# Reading a minibinder's interface with SdpR, edit by edit

The target is the bacterial transcriptional repressor SdpR: MTLKQRTAVFKALGHPARLRIVEALDGGERCVQDLVQIAGLGWSTVSRHLSVLKQAGVLDDEKRGQQVFYRVKLPCLSELTRCLDRPSSRRSSCGTEGCSTGRRRD

The starting design is a 90-residue minibinder: QMFVNLGELFVDVTFRDGIFTLKILDEDDDEGEVIEASSAAEAERIIIRTFRATPEGREYVEVFPAPGPPEPIRALARAARRRLARLRAQ

A model of the two together, with the target as the first chain:
């Protein structure tokens, strides 16, 4: 993968709707209808974002009968999203309430 | 409905009440120039004009009709695919 291709991947991921789509595909492939419902956007808007992600090499598609299914082509993306959700590995001030566990503390 | 990826520009096509509505978009924008066409031929010309305006996008072209599209959209999708494939081969 060239530097240009790597840059295209990051540019494609740099949109809220496209991140939501990629996260929805973390559990496996989905058809366009499901992604439209999950994203809460119009069919053409979701289709445009899917096309951008496919063009960048983030997603693959497969036609199954009258439906098109999408899946993540880059298996490392689920690890990336988990990394963004982790509490800071340094003494980050995510807010003291964000660093606590359970509603039954003390 | 039909969606066309022309590389750098994108065209969202809807057909309602005998009118094609084409919205020309960048990859991130939900707002863009809106053009109405009263025939599939006029809609096709708008798609081709948009394609010719994006010489760097000629390497990636896709036409995406929605599942079960109305006949005017199906006809436009077939025509656009054929015409764009010929222009890309030049």
């Amino acid at each position: 993968m060239t530097l240009k291709q790597r840059t295209a991947v990051f540019k494609a991921l740099g949109h809220p709707a496209r991140l939501r789509i990629v996260e929805a595909l973390d559990g496996g492939e989905r058809c366009v209808q499901d992604l439209v419902q999950i994203a809460g956007l119009g069919w053409s808007t979701v289709s445009r974002h899917l096309s951008v992600l496919k063009q960048a090499g983030v997603l693959d598609d497969e036609k199954r009968g009258q439906q098109v299914f999408y899946r993540v082509k880059l298996p490392c993306l689920s690890e990336l999203t988990r990394c963004l959700d982790r509490p800071s590995s340094r003494r980050s001030s995510c807010g003291t309430e964000g660093c606590s566990t359970g509603r039954r503390r003390d | 409905q039909m969606f066309v990826n022309l590389g750098e520009l994108f065209v969202d096509v809807t057909f309602r009440d005998g009118i094609f509505t084409l919205k020309i978009l960048d990859e991130d924008d939900d707002e863009g120039e809106v053009i109405e066409a009263s025939s599939a031929a006029e809609a096709e010309r708008i798609i081709i004009r948009t394609f010719r305006a994006t010489p760097e996008g000629r390497e990636y072209v896709e036409v995406f009709p929605a599942p079960g599209p109305p006949e005017p959209i199906r006809a436009l999708a077939r025509a656009a695919r054929r015409r764009l494939a010929r222009l890309r081969a030049q």

The site on SdpR is mostly helical. One stretch presents the aromatic ring of Trp43, the hydroxyls of Ser44, Ser47 and Ser51, the positive charges of Arg48 and Lys54, the hydrophobic Val52 and the polar Gln55. From earlier in the target's chain come Lys4, Arg18 and a loop residue, His15.

Every structure and outcome here comes from structure prediction, with no binding measured. Each candidate is made from the best design so far, called the reference, and compared with it. The first reference is the starting design, which the prediction cannot place on SdpR with confidence.

## The loop and strands near SdpR's Arg48 and Ser44

What does E27A do, trimming a glutamate in a binder loop to alanine? It brings a predicted gain in binding. The binder now settles into a defined position, with the backbone of its Ala27 hydrogen-bonded to the target's Arg48.

Because this bond uses the main chain, the alanine may help simply by staying out of the way and letting the loop approach. That is an inference, since there is no reliable picture of what the glutamate was doing. This candidate becomes the reference.

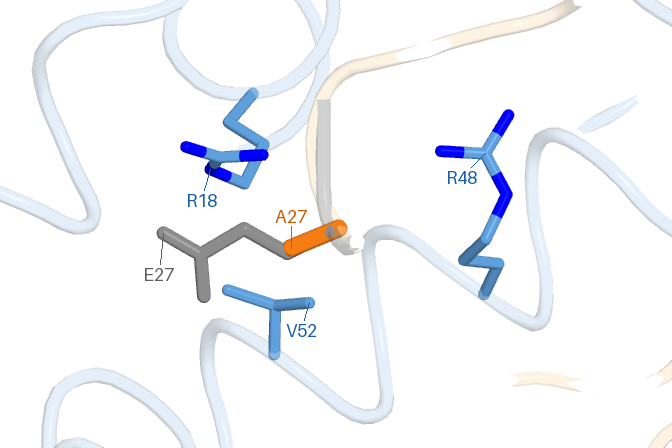
E27A is shown with target residues Arg18, Arg48 and Val52, with the old side chain in gray, the new one in orange and the target's residues in blue. Dashes in these pictures mark polar contacts in a single prediction; the text follows the consensus of the predictions, so the two can differ.

How does D12Q fare, exchanging aspartate for glutamine in the binder's second strand? The edit is predicted to diminish binding. The binder's Asp12 forms a hydrogen bond with the target's Ser44, whereas Gln12 only rests against that serine. A short carboxylate is a good acceptor for a hydroxyl, and the longer, neutral amide probably cannot reproduce its geometry. Asp12 stays.

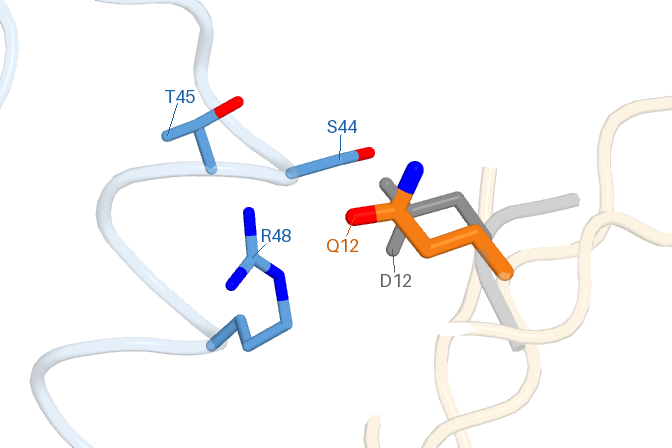
D12Q is shown beside the target's Ser44, Thr45 and Arg48.

Back in the binder's loop, what comes of installing an aromatic ring with A27Y? The result is a large predicted loss. The reference has a backbone hydrogen bond from Ala27 to the target's Arg48, but with tyrosine the binder can no longer be placed reliably at all. Glutamate and tyrosine differ in chemistry, yet both leave the complex uncertain, which suggests that this position needs a small side chain. The reference keeps alanine.

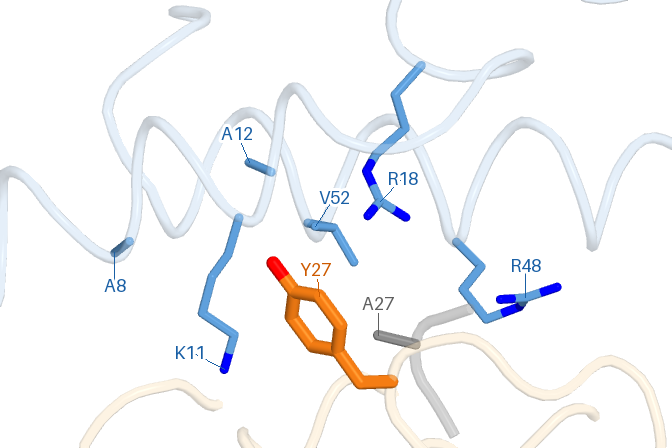
A27Y appears among target residues including Lys11, Arg18, Arg48 and Val52.

Does it matter when L25I swaps one isomer for another in the binder's third strand? It does, and the swap is computed to be unfavorable. Leucine and isoleucine both lie against the target's Arg48, whose long aliphatic stem can partner a hydrophobic side chain, so the contacts do not explain the difference. Isoleucine branches closer to the backbone and may fit that stem less comfortably. Leu25 is retained.

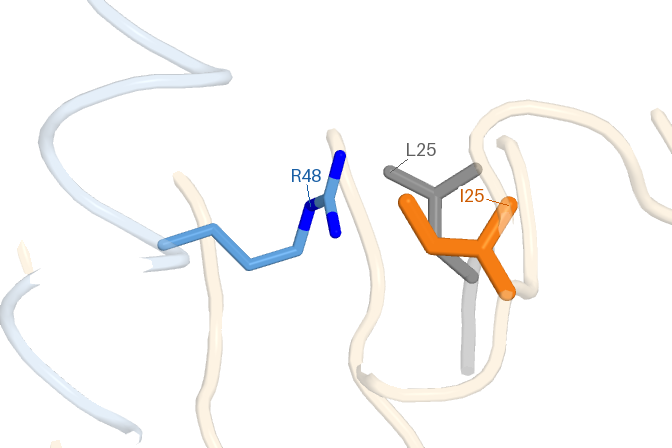
L25I is drawn next to the target's Arg48.

## From SdpR's Trp43 to its Gln55

What happens when A66V puts a larger hydrophobic residue in another binder loop? Predicted binding falls. Valine leans on the target's Trp43 just as alanine does, and the differences appear elsewhere. The binder's Asn5 gains contact with the target's Ser51 but loses its hydrogen bond to Gln55, while the binder's Asp28 loses a backbone hydrogen bond to the target's His15.

One reading is that the added bulk nudges the whole binder, disturbing polar contacts far from the edit. The edit is not carried forward.

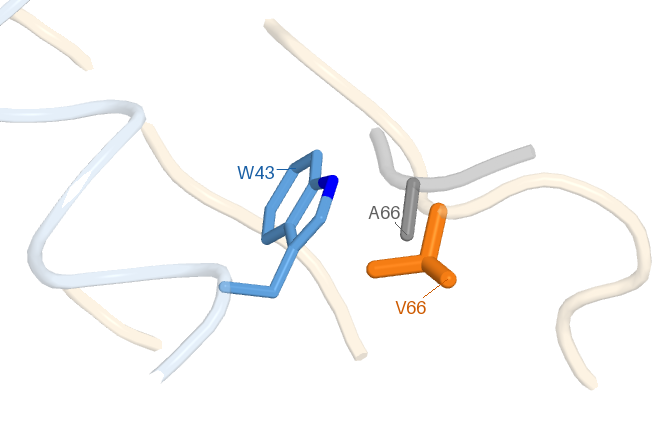
A66V is shown with the target's Trp43.

What about Y60N and F64P together, replacing aromatic residues in a binder loop and in the fifth strand? The pair gives a predicted loss. Asn60 still meets the target's Gln55, as Tyr60 does. The binder's Phe64, however, sits against the target's Trp43, Ser47 and Val68, and Pro64 makes no lasting contact with SdpR.

Proline also lacks the backbone NH used in strand pairing, so it is a plausible cause, but this candidate cannot separate the two edits. Neither is kept.

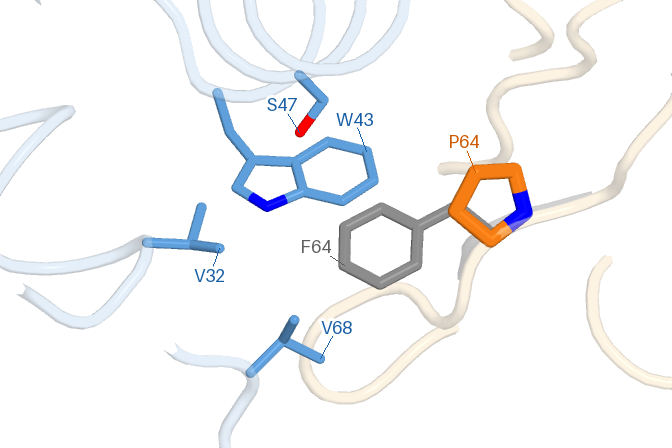
F64P is shown with the target's Val32, Trp43, Ser47 and Val68.

## SdpR's arginines and the binder's third helix

What follows from D28S, which turns an aspartate in a binder loop into serine? It is predicted to diminish binding sharply. In the reference, Asp28 forms a salt bridge with the target's Arg18, and it both nestles against the target's His15 and makes a backbone hydrogen bond to it. With serine, no dependable arrangement of the complex emerges. A hydroxyl cannot replace a negative charge, so the salt bridge may be what anchors this loop. Asp28 remains.

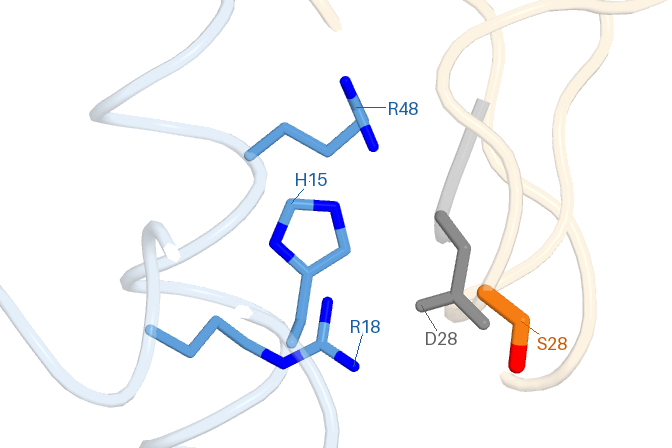
D28S appears with the target's His15, Arg18 and Arg48.

How does the binder's second strand respond to F10D, a change from phenylalanine to aspartate? This is computed to be strongly unfavorable. The binder's Phe10 covers the target's Arg48 and Val52, and with aspartate the binder's position becomes uncertain. An acid near an arginine can look attractive, but this spot probably calls for a nonpolar surface against the valine and the arginine's stem, where stripping water from a carboxylate would be costly. Phe10 is kept.

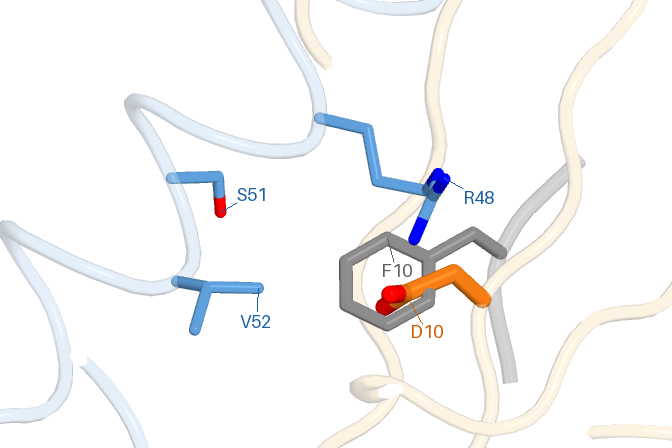
F10D is drawn with the target's Arg48, Ser51 and Val52.

Does R86A, which removes a positive charge from the binder's third helix, change anything? Predicted binding is essentially unchanged. Neither arginine nor alanine at this position keeps in touch with SdpR, which fits the neutral result. The reference stays as it is, with Arg86.

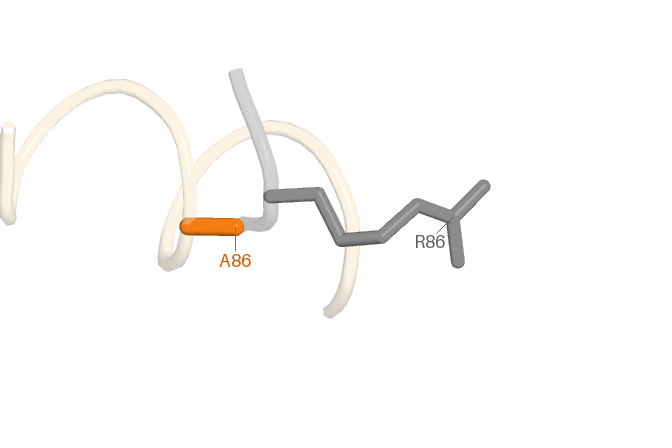
R86A is shown on the binder, with no target residue near enough to draw.

## The binder's strands beside SdpR's Trp43

What does F64M do, trading the ring in the binder's fifth strand for a flexible methionine? It is predicted to boost binding. Where Phe64 presses against the target's Trp43, Ser47 and Val68, Met64 only grazes Trp43, Ser47 and Tyr70. Elsewhere, the binder's Asn5 picks up contact with the target's Ser51.

The lighter local contacts do not account for the gain. Methionine may let the sheet settle a little differently while remaining hydrophobic and, unlike proline, preserving a normal strand backbone. This candidate, carrying E27A and F64M, is the new reference.

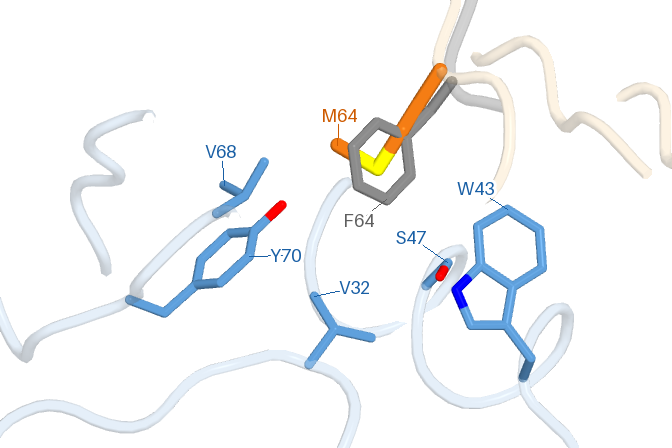
F64M is shown among the target's Val32, Trp43, Ser47, Val68 and Tyr70.

What if Q1I and M2I place two isoleucines at the binder's N terminus, where a loop leads into the first strand? A large predicted loss follows. In the reference, Gln1 lies against the target's Trp43 and Met2 brushes the same ring. After the edits, the prediction cannot settle on a position for the binder. Branched hydrophobic residues are evidently no automatic match for a tryptophan, though either edit or both could be responsible. Both are dropped.

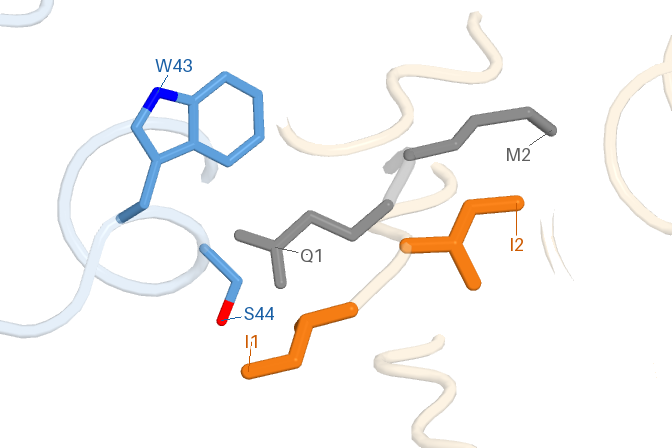
Q1I and M2I appear beside the target's Trp43 and Ser44.

## The loops facing SdpR's Gln55

How does G7S fare, giving a glycine in a binder loop a small polar side chain? It is computed to be about neutral. Serine, like glycine, only skims the target's Gln55. The loop seems to have room for a hydroxyl without finding a use for it, and the reference keeps Gly7.

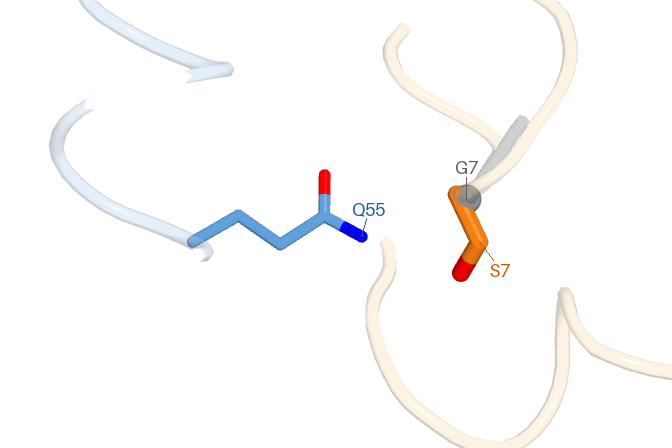
G7S is drawn with the target's Gln55.

What does the binder loop edit Y60N do on its own? It produces a predicted loss. Asparagine keeps the tyrosine's contact with the target's Gln55, but the target's Ser51 loses both its packing with the binder's Asn5 and its hydrogen bond with the binder's Glu62. The large ring may hold this edge of the binder in register.

Y60N could therefore have contributed to the earlier loss alongside F64P, although that does not clear the proline. Tyr60 stays.

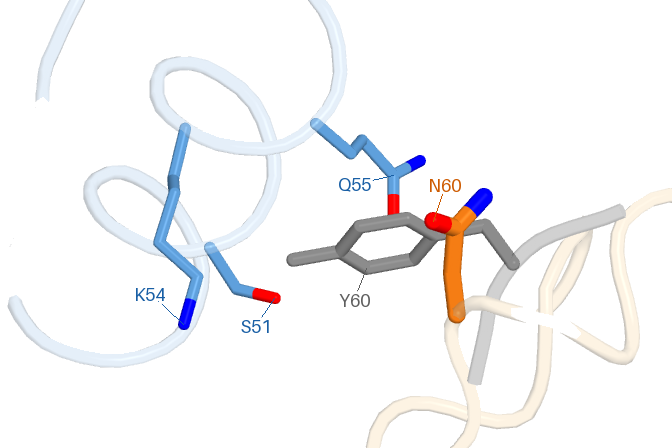
Y60N is shown with the target's Ser51, Lys54 and Gln55.

And what of G7Q, a longer polar side chain at binder position 7? This edit is computed to be unfavorable. Glutamine makes only the same glancing contact with the target's Gln55 as glycine, so the contacts offer no explanation. Since serine is tolerated, side chain size is a likelier cause than a strict need for glycine's flexibility. The reference is unchanged.

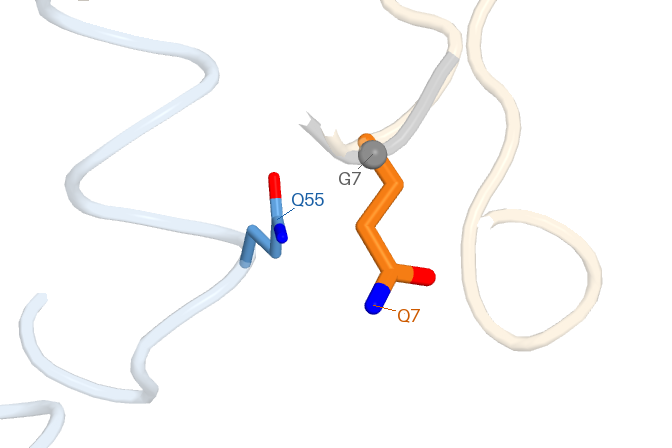
G7Q appears next to the target's Gln55.

## Around SdpR's Arg18 and Arg48

What is the effect of D28E, which lengthens an acidic side chain in the binder's loop by one methylene? It is predicted to diminish binding. Glu28 preserves the salt bridge to the target's Arg18 but gives up the aspartate's close contact with His15. New backbone hydrogen bonds, from the binder's Asp26 to the target's Arg48 and from the binder's Ala27 to Arg18, do not compensate.

The loss is milder than with serine, suggesting that charge matters most here and that aspartate's shorter reach refines the fit. Asp28 is retained.

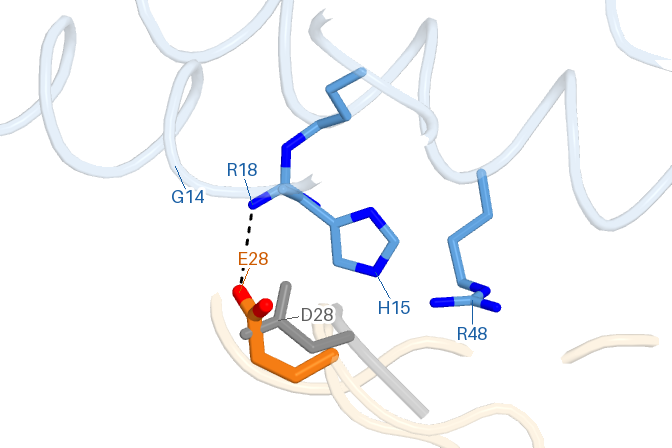
D28E is shown with the target's Gly14, His15, Arg18 and Arg48.

How do F3L, in the binder's first strand, and D26Y, in the loop after its third, perform together? They yield a predicted gain. Leu3 maintains the phenylalanine's contacts with the target's Trp43, Ser47 and Arg48 but no longer reaches Ser51. Tyr26, like the aspartate before it, has only marginal contact with the target's Arg48. Meanwhile the binder's Phe10 and Met64 close in on Ser51, and its Glu62 comes to rest against the target's Lys54.

The smaller leucine may make room for its neighbors to approach, but neither edit is tested alone, so the credit belongs to the pair. Both are carried forward.

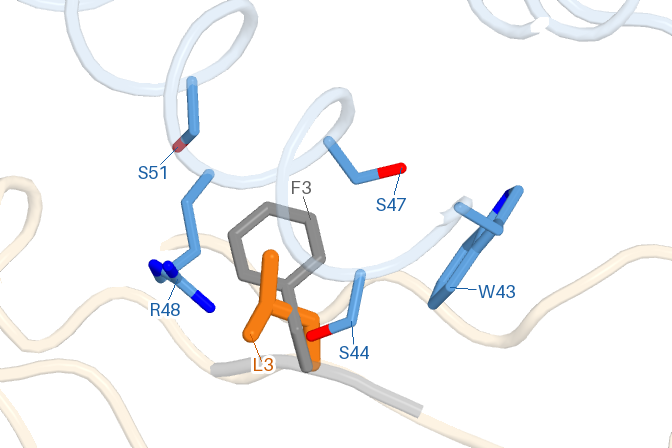
F3L is drawn among the target's Trp43, Ser44, Ser47, Arg48 and Ser51.

## The interface as a whole

The best design of the series combines F3L, D26Y, E27A and F64M. It shows a large predicted gain over the start, and its interface is modelled with confidence.

Its sequence is: QMLVNLGELFVDVTFRDGIFTLKILYADDDEGEVIEASSAAEAERIIIRTFRATPEGREYVEVMPAPGPPEPIRALARAARRRLARLRAQ

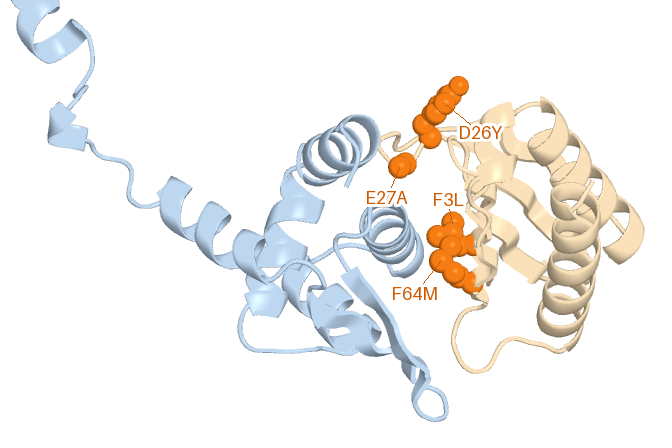
The whole final complex is shown with the target in pale blue, the binder in pale orange and the side chains that differ from the start as orange spheres.

The predictions favor a binder that lays hydrophobic strand residues along SdpR from Trp43 to Val52. The binder's Leu3, Phe10 and Leu25 gather around the target's Arg48, with phenylalanine strongly preferred to aspartate at position 10 and leucine preferred to isoleucine at 25. Methionine does better than phenylalanine at binder position 64, while the binder's Gln1 and small Ala66 sit against the target's Trp43.

In the binder's loop, they favor a small residue at position 27, whose backbone joins that of Asp29 in hydrogen bonding to the target's Arg48, and aspartate at 28 to engage the target's Arg18 and His15. Polar contacts complete the modelled interface, with the binder's residue named first in each pairing: Asp12 with Ser44, Asn5 with Ser51 and Gln55, Glu62 with Ser51 and Lys54, and Glu59 with Lys4. Of these binder residues only Asp12 is tested by an edit, and Glu62 also lies near the like charge of the target's Asp61. Against the target's Gln55, tyrosine is favored over asparagine at binder position 60.

On the binder, the predictions argue against adding bulk at 27 or 66, placing a long side chain at 7, putting an acid at 10, or replacing the short aspartates at 12 and 28. They also disfavor paired isoleucines at the N terminus, and proline at 64 together with asparagine at 60.